# Substitutions in a minibinder against a RelA/SpoT domain protein

The target was a RelA/SpoT domain protein from Lachnospiraceae.

Target sequence: MMEKLRKRGLREDVHTALQNTHDAIGIRIICSFVEEVYRIADWLEKRENIRMIEKKDYISYPKSNGYRSLHLIIRFAEKDLKNIAAEIQLRTIAIDFWAALEHQMKYKRNVQHEETIRNELKRCADEIASVDLSMQTIRELLQSEIWEYE

Starting minibinder: EEEDEEEEEEEEEFEREFLELIKKIMKEAMELVKEIMEHFPGVKHMQMEIFMRLADDGEIVLKVEKENGDLKAKLEEVMEELEPALRRALER

Computed backbone of the complex, before any changes:
């Protein structure tokens, strides 16, 4: 990115280069439970110091390869940054685990068994989503005991 | 020779302007992270990272701790660690 900017002599266009790269800078939030992911996202949608531009719910609607995450495309309200987008990625621990390993494996160039590998990766993603649901259920049971004292 | 000096000065100015812009973005991102941590104290296992993809195949990741007290001092610390990595990326 920076080499290309210098080659074009577009010094006054640093803002323009970042404006065209929505995922160049972002915030990744990793928490334990899917409920927490959505709760944080709902709160962020109501904030006035950022502007929500787009919400991509890949947890509810996973990508074809099984990728899950909640993506929020935002802009900061600060005047010097109003045209620069940032990406907030909200994940559970399990979602982040799968995403990191899938990314590492995807860089290997192997055209043999590609469909089988893709299917197995997706199956693993679906199993991880099932684990997230089970862990959420366990948490709700623990919280019902806490509510009994309050 | 004069063209070489003008190009060097333009590159230094570009690098300074870019670093200043990144510092502003990092400040706003860290303030947002602080607001999230303060509003969700019941989310006990929240890990937060600020990432930047300045190269085609990599990202710089900065982990943010829950006990960040003085934001200005923390931002200066982060920029001191980040600045060498940014300069290496600029030289590519």
């Amino acid at each position: 990115m920076m080499e290309k900017l210098r080659k074009r002599g577009l010094r006054e266009d640093v803002h323009t280069a970042l404006q065209n790269t929505h995922d160049a800078i972002g915030i990744r939030i990793i928490c334990s439970f899917v409920e927490e992911v959505y709760r944080i996202a709902d709160w962020l949608e109501k904030r006035e110091n950022i502007r929500m531009i787009e919400k991509k719910d890949y947890i509810s609607y996973p990508k074809s390869n099984g990728y899950r995450s909640l993506h929020l495309i935002i802009r900061f309200a600060e005047k010097d940054l109003k045209n620069i987008a940032a990406e907030i990625q909200l994940r559970t621990i399990a979602i982040d685990f799968w995403a990191a390993l899938e990314h590492q494996m995807k860089y290997k160039r192997n055209v043999q068994h590609e469909e089988t590998i893709r299917n197995e990766l997706k199956r693993c993603a679906d199993e991880i989503a099932s684990v997230d649901l089970s862990m959420q259920t366990i948490r709700e049971l623990l919280q019902s005991e806490i509510w009994e004292y309050e | 020779e004069e063209e070489d000096e003008e190009e060097e000065e333009e590159e230094e100015e570009f690098e300074r302007e870019f670093l200043e812009l990144i510092k502003k973005i990092m400040k706003e991102a860290m303030e947002l992270v602080k607001e999230i941590m303060e509003h969700f104290p019941g989310v006990k296992h929240m890990q937060m990272e600020i990432f930047m993809r300045l190269a085609d195949d990599g990202e710089i990741v900065l982990k943010v701790e829950k006990e960040n007290g003085d934001l200005k001092a923390k931002l200066e610390e982060v920029m001191e660690e980040l600045e060498p990595a940014l300069r290496r990326a600029l030289e590519r």

Every structure was modelled, and every binding outcome was predicted from the modelled interface rather than measured.

## H39M

H39M was predicted to leave binding essentially unchanged. His39, in the binder's first helix, had rested against the target's Trp43 and formed a hydrogen bond with it. Methionine kept the contact but not the bond, suggesting that the bond was dispensable. The starting sequence remained the working design.

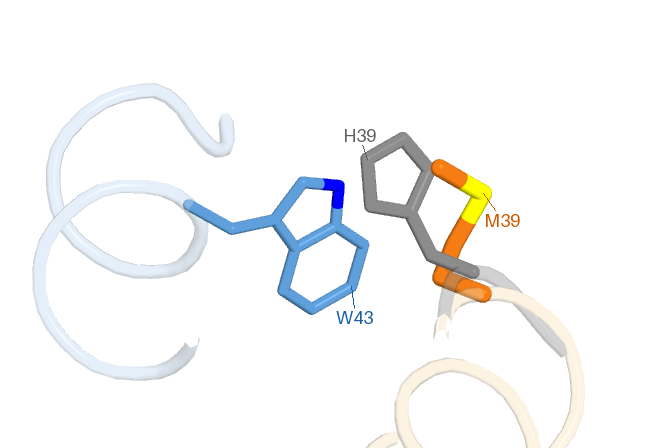
H39M beside target Trp43, with the old side chain in gray, the new one in orange and the target residue in blue. In every panel, a dashed line is a polar contact in that particular model; the description keeps to bonds found in a majority of the models.

## V43I and E49L

Together, V43I and E49L were predicted to improve binding. In a binder loop, Val43 had touched the target's Glu36, and the larger isoleucine also reached Ile40. In the binder's first strand, Leu49 kept the backbone hydrogen bond to target Arg28 but exchanged glutamate's salt bridge for packing against that arginine, whose long aliphatic stem can accommodate a nonpolar neighbour.

Added hydrophobic contact may have outweighed the loss of the salt bridge and of some interactions elsewhere, although neither substitution could be credited alone. This mutant became the working design.

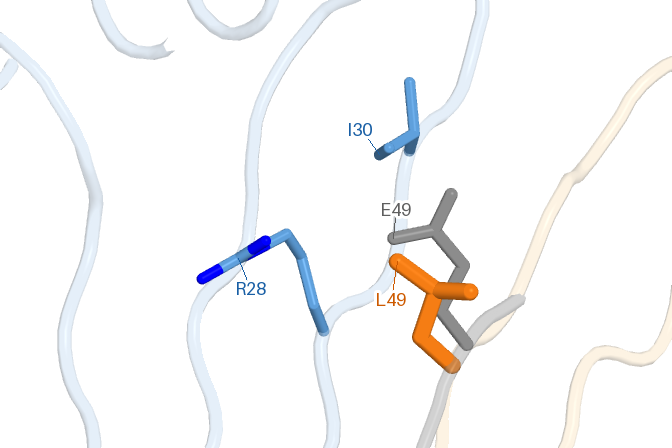
E49L with target Arg28 and Ile30.

## R53N

The R53N mutant was expected to be a weaker binder. Asparagine preserved this strand position's backbone hydrogen bond to target Ala24 and removed a positive charge from near target Arg28, which would ordinarily seem helpful. Elsewhere, the binder's helix gained some packing, while its Glu11 lost a salt bridge to target Lys7. These mixed changes did not clearly explain the outcome, and Arg53 was retained.

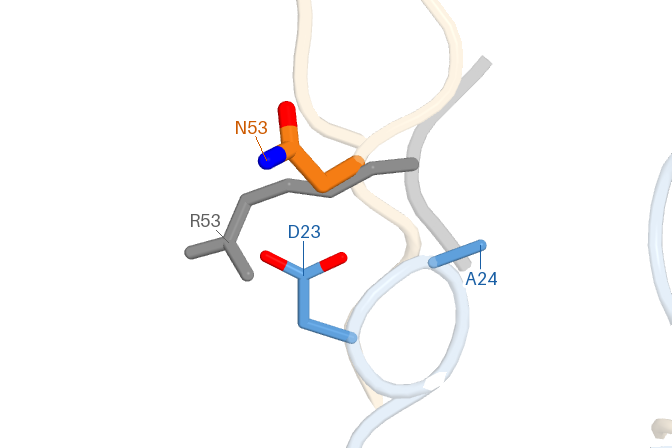
R53N with target Asp23 and Ala24.

## L32I

A stronger binder was predicted with L32I. From the binder's helix, Leu32 had touched the target's Leu44 and Ile50. Isoleucine kept Ile50, gave up Leu44 and reached Ile27 and Phe76. Further along the interface, binder Phe14 and Glu15 gained contacts with target Leu5 and Met2, respectively.

Leucine and isoleucine have the same size but branch at different carbons, so the gain probably reflected a better shape for this hydrophobic patch. L32I joined V43I and E49L in the working design.

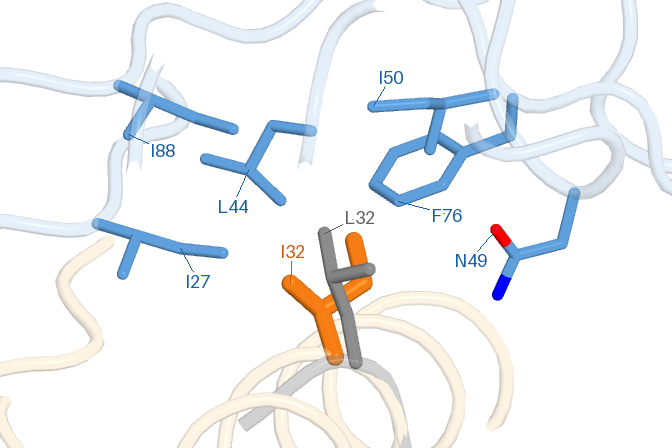
L32I among target Ile27, Leu44, Asn49, Ile50, Phe76 and Ile88.

## E28V and Q47V

Combining E28V with Q47V was predicted to impair binding severely. In the binder's helix, Val28 still touched target Phe76 and Leu81, without glutamate's negative charge near target Glu78. In the strand, Val47 kept the backbone hydrogen bond to target Ile30 but lost glutamine's packing against it. Binder Ala29 also parted from target Ile27. The shorter side chains may have covered the surface less well, but their effects could not be separated here. The mutant was discarded.

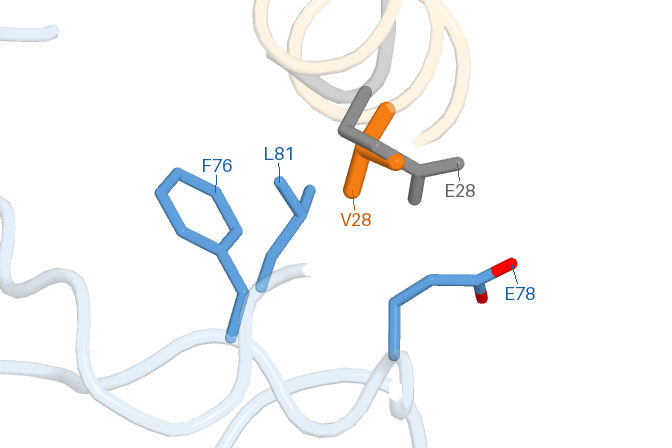
E28V with target Phe76, Glu78 and Leu81.

## Q47V and M48L

The mutant carrying Q47V and M48L was expected to be a weaker binder and was not carried forward. Binder Val47 again held the backbone bond to target Ile30 without packing against it, while Leu48 met target Ile29 as methionine had. The visible loss thus lay at position 47, though a poorer fit of the branched leucine remained possible.

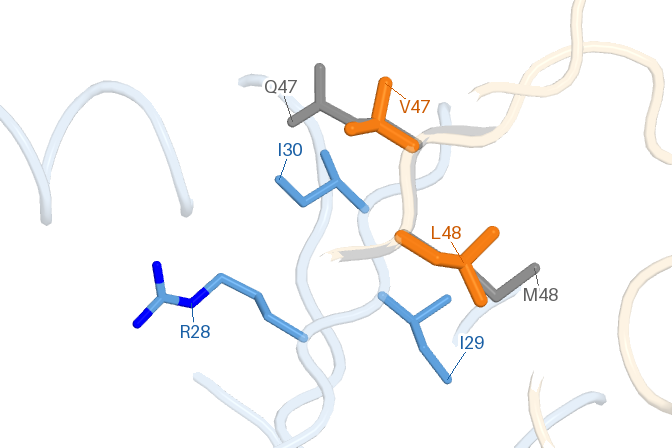
Q47V and M48L with target Arg28, Ile29 and Ile30.

## F40M

On its own, F40M was predicted to impair binding greatly. Phe40, in the binder's loop, had lain against the target's Arg39, Ile40 and Trp43. Methionine reached the same residues, but a flexible chain probably could not replace the broad, rigid face of an aromatic ring. The neighbouring binder His39 also lost its hydrogen bond to Trp43, and the contacts with target Leu5 and Met2 gained under L32I disappeared. Phe40 stayed.

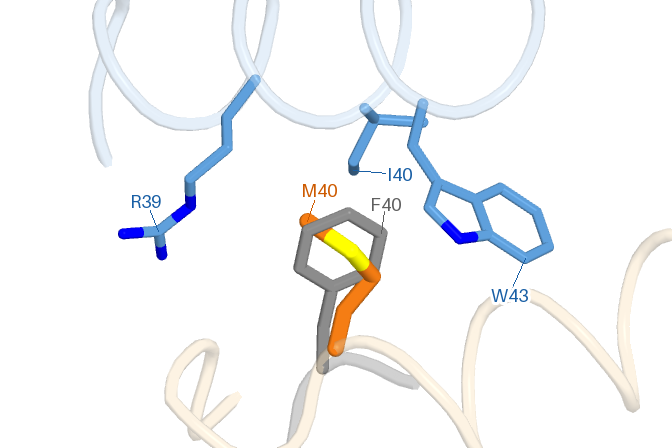
F40M with target Arg39, Ile40 and Trp43.

## M46A and Q47V

A much weaker binder was expected from M46A with Q47V. Binder Met46 had spanned the target's Ile29 and Ile40, whereas alanine only grazed Arg28 and Ile29. Val47 moved its backbone bond and packing from target Ile30 to Arg28, and binder Met48 lost touch with Ile29. Removing the long methionine may have left a gap and let the strand slip, although M46A was not examined alone. Neither substitution was kept.

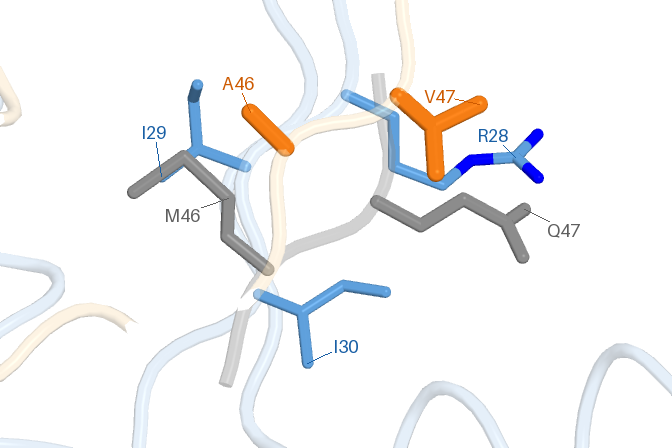
M46A and Q47V with target Arg28, Ile29 and Ile30, the old binder superimposed on the new pose.

## F51T

F51T made no appreciable difference to predicted binding. Binder Phe51 had covered the target's Gly26, Ile27 and Arg28, while threonine retained only the backbone hydrogen bond to Gly26. Backbone pairing therefore seemed to matter more here than the ring, and threonine is generally well suited to strands. With no gain, the working design kept Phe51.

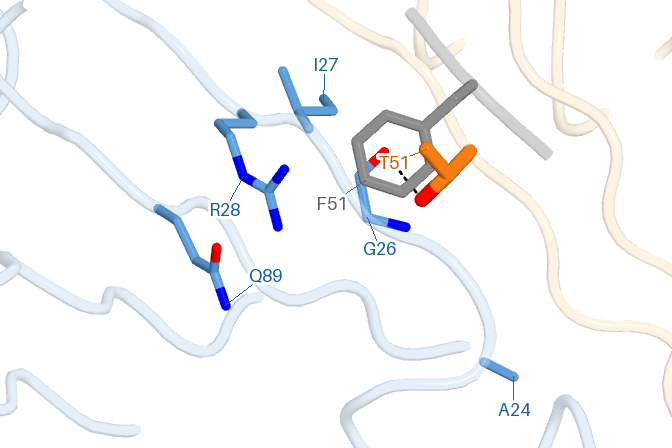
F51T with target Ala24, Gly26, Ile27, Arg28 and Gln89.

## E28V

Taken alone, E28V was predicted to impair binding. As before, binder Val28 maintained the contacts with target Phe76 and Leu81 and removed the like charge near Glu78. Only distant contacts, with target Leu5 and Met2, were lost, so the local picture offered no clear explanation. Relieving an apparent repulsion had not been enough, and Glu28 was retained.

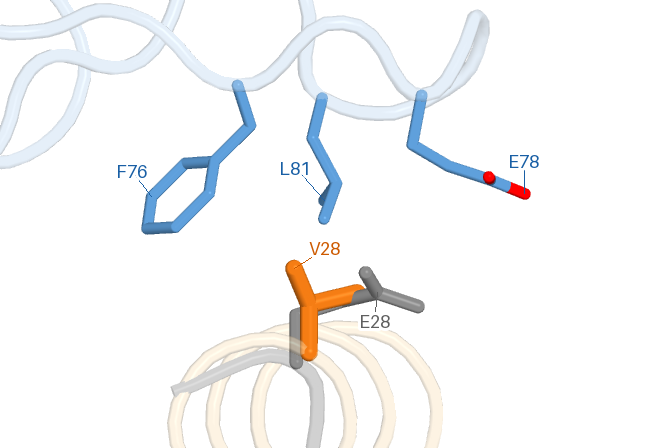
E28V beside target Phe76, Glu78 and Leu81.

## H39E and Q47V

With both H39E and Q47V, the design was expected to be a far weaker binder. Binder Glu39 stayed against target Trp43 without histidine's hydrogen bond, and Val47 once more lost the packing against target Ile30. The helix also gave up contacts with target Leu5 and Met2. Either substitution might have contributed, and the pair was set aside.

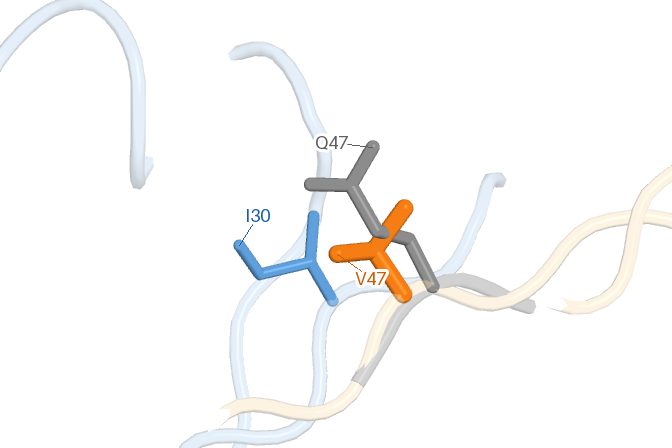
Q47V beside target Ile30.

## I32T and L49M

I32T with L49M was predicted to impair binding sharply. Binder Thr32 touched target Ile27 but no longer reached Ile50 or Phe76, whereas Met49 reproduced leucine's interactions with target Arg28. Placing a smaller, polar side chain in the hydrophobic patch was the likelier cause, though the double mutant could not establish this. The working design was unchanged.

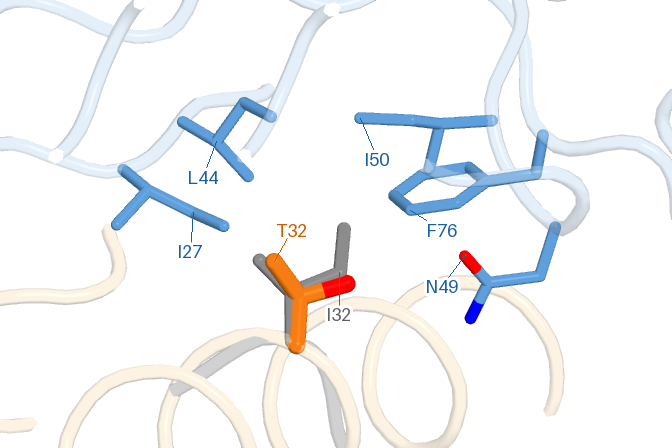
I32T among target Ile27, Leu44, Asn49, Ile50 and Phe76.

## H39E

The single H39E mutant was expected to bind about as well as the working design and did not replace it. Like methionine earlier, glutamate kept the contact with target Trp43 and lost the hydrogen bond. This tolerance suggested that the large penalty for H39E with Q47V had come from the valine or from the combination.

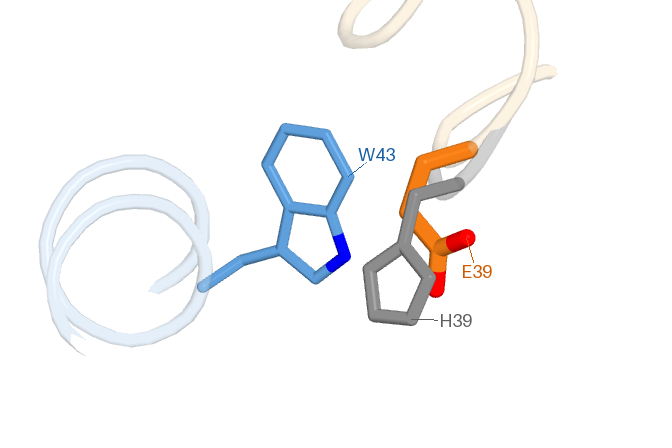
H39E beside target Trp43.

## Q47I

Q47I was predicted to impair binding, and Gln47 was retained. Isoleucine preserved both the backbone bond and the packing with target Ile30, so a lost contact there could not account for every setback at this binder position. Valine and isoleucine are both nonpolar and branch next to the backbone, and the site may have preferred glutamine's slimmer stem or polar tip.

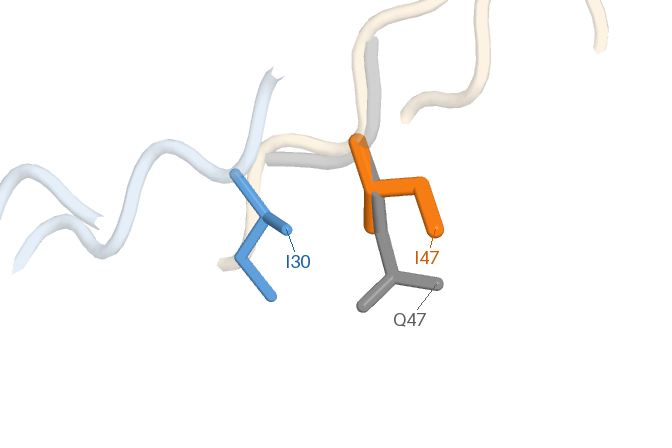
Q47I beside target Ile30.

## K24H and I50K

The combination of K24H and I50K was expected to give a much weaker binder. In the binder's helix, His24 touched target Glu78, Asp80 and Leu81 but lacked lysine's salt bridge to Asp80. In the strand, Ile50 had only brushed target Gly26. Lys50 formed a backbone bond to it but brought a positive charge close to target Arg28. The binder shifted on the target, and its Ile32 lost contact with Ile27. Both electrostatic changes plausibly contributed, and neither substitution was adopted.

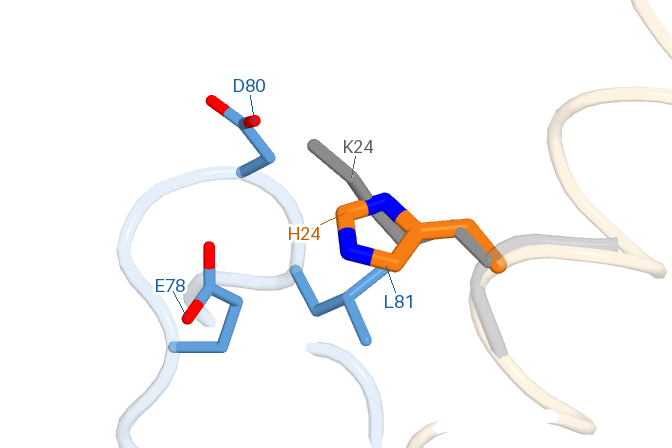
K24H with target Glu78, Asp80 and Leu81.

## The design carrying L32I, V43I and E49L

The best design overall combined L32I, V43I and E49L. It was expected to be a stronger binder than the starting sequence, and its interface was modelled with confidence.

Final minibinder: EEEDEEEEEEEEEFEREFLELIKKIMKEAMEIVKEIMEHFPGIKHMQMLIFMRLADDGEIVLKVEKENGDLKAKLEEVMEELEPALRRALER

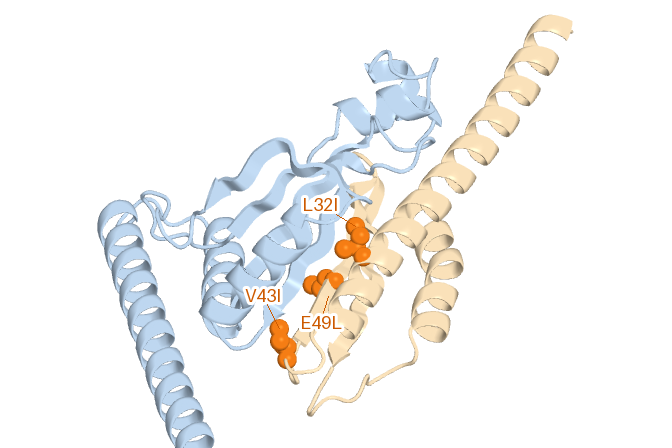
The final complex, with the target in pale blue, the binder in pale orange and the side chains that differ from the start as orange spheres.

The predictions favored a binder that paired a strand with the target's backbone from Ala24 to Ile30 and covered the adjoining hydrophobic surface with a helix and loop. The clearest side-chain preferences in the binder were isoleucine at 32, against target Ile27, Ile50 and Phe76, and phenylalanine at 40, against target Arg39, Ile40 and Trp43. Nonpolar Ile43 and Leu49 were favored as a pair, and Glu28, Gln47 and Arg53 each outperformed their replacements. Double mutants suggested, less directly, keeping a long hydrophobic side chain at 46 and a lysine at 24 facing target Asp80. Binder Phe14, Phe18, Leu21, Ile25 and Ile36 supplied further hydrophobic contact but were never varied, while positions 39 and 51 tolerated the single substitutions tried.

The predictions argued against removing the ring at binder position 40, placing valine at 28, or placing valine or isoleucine at 47. With less certainty, they also disfavored a small polar residue at 32, truncation at 46 and a new positive charge at 50, beside target Arg28.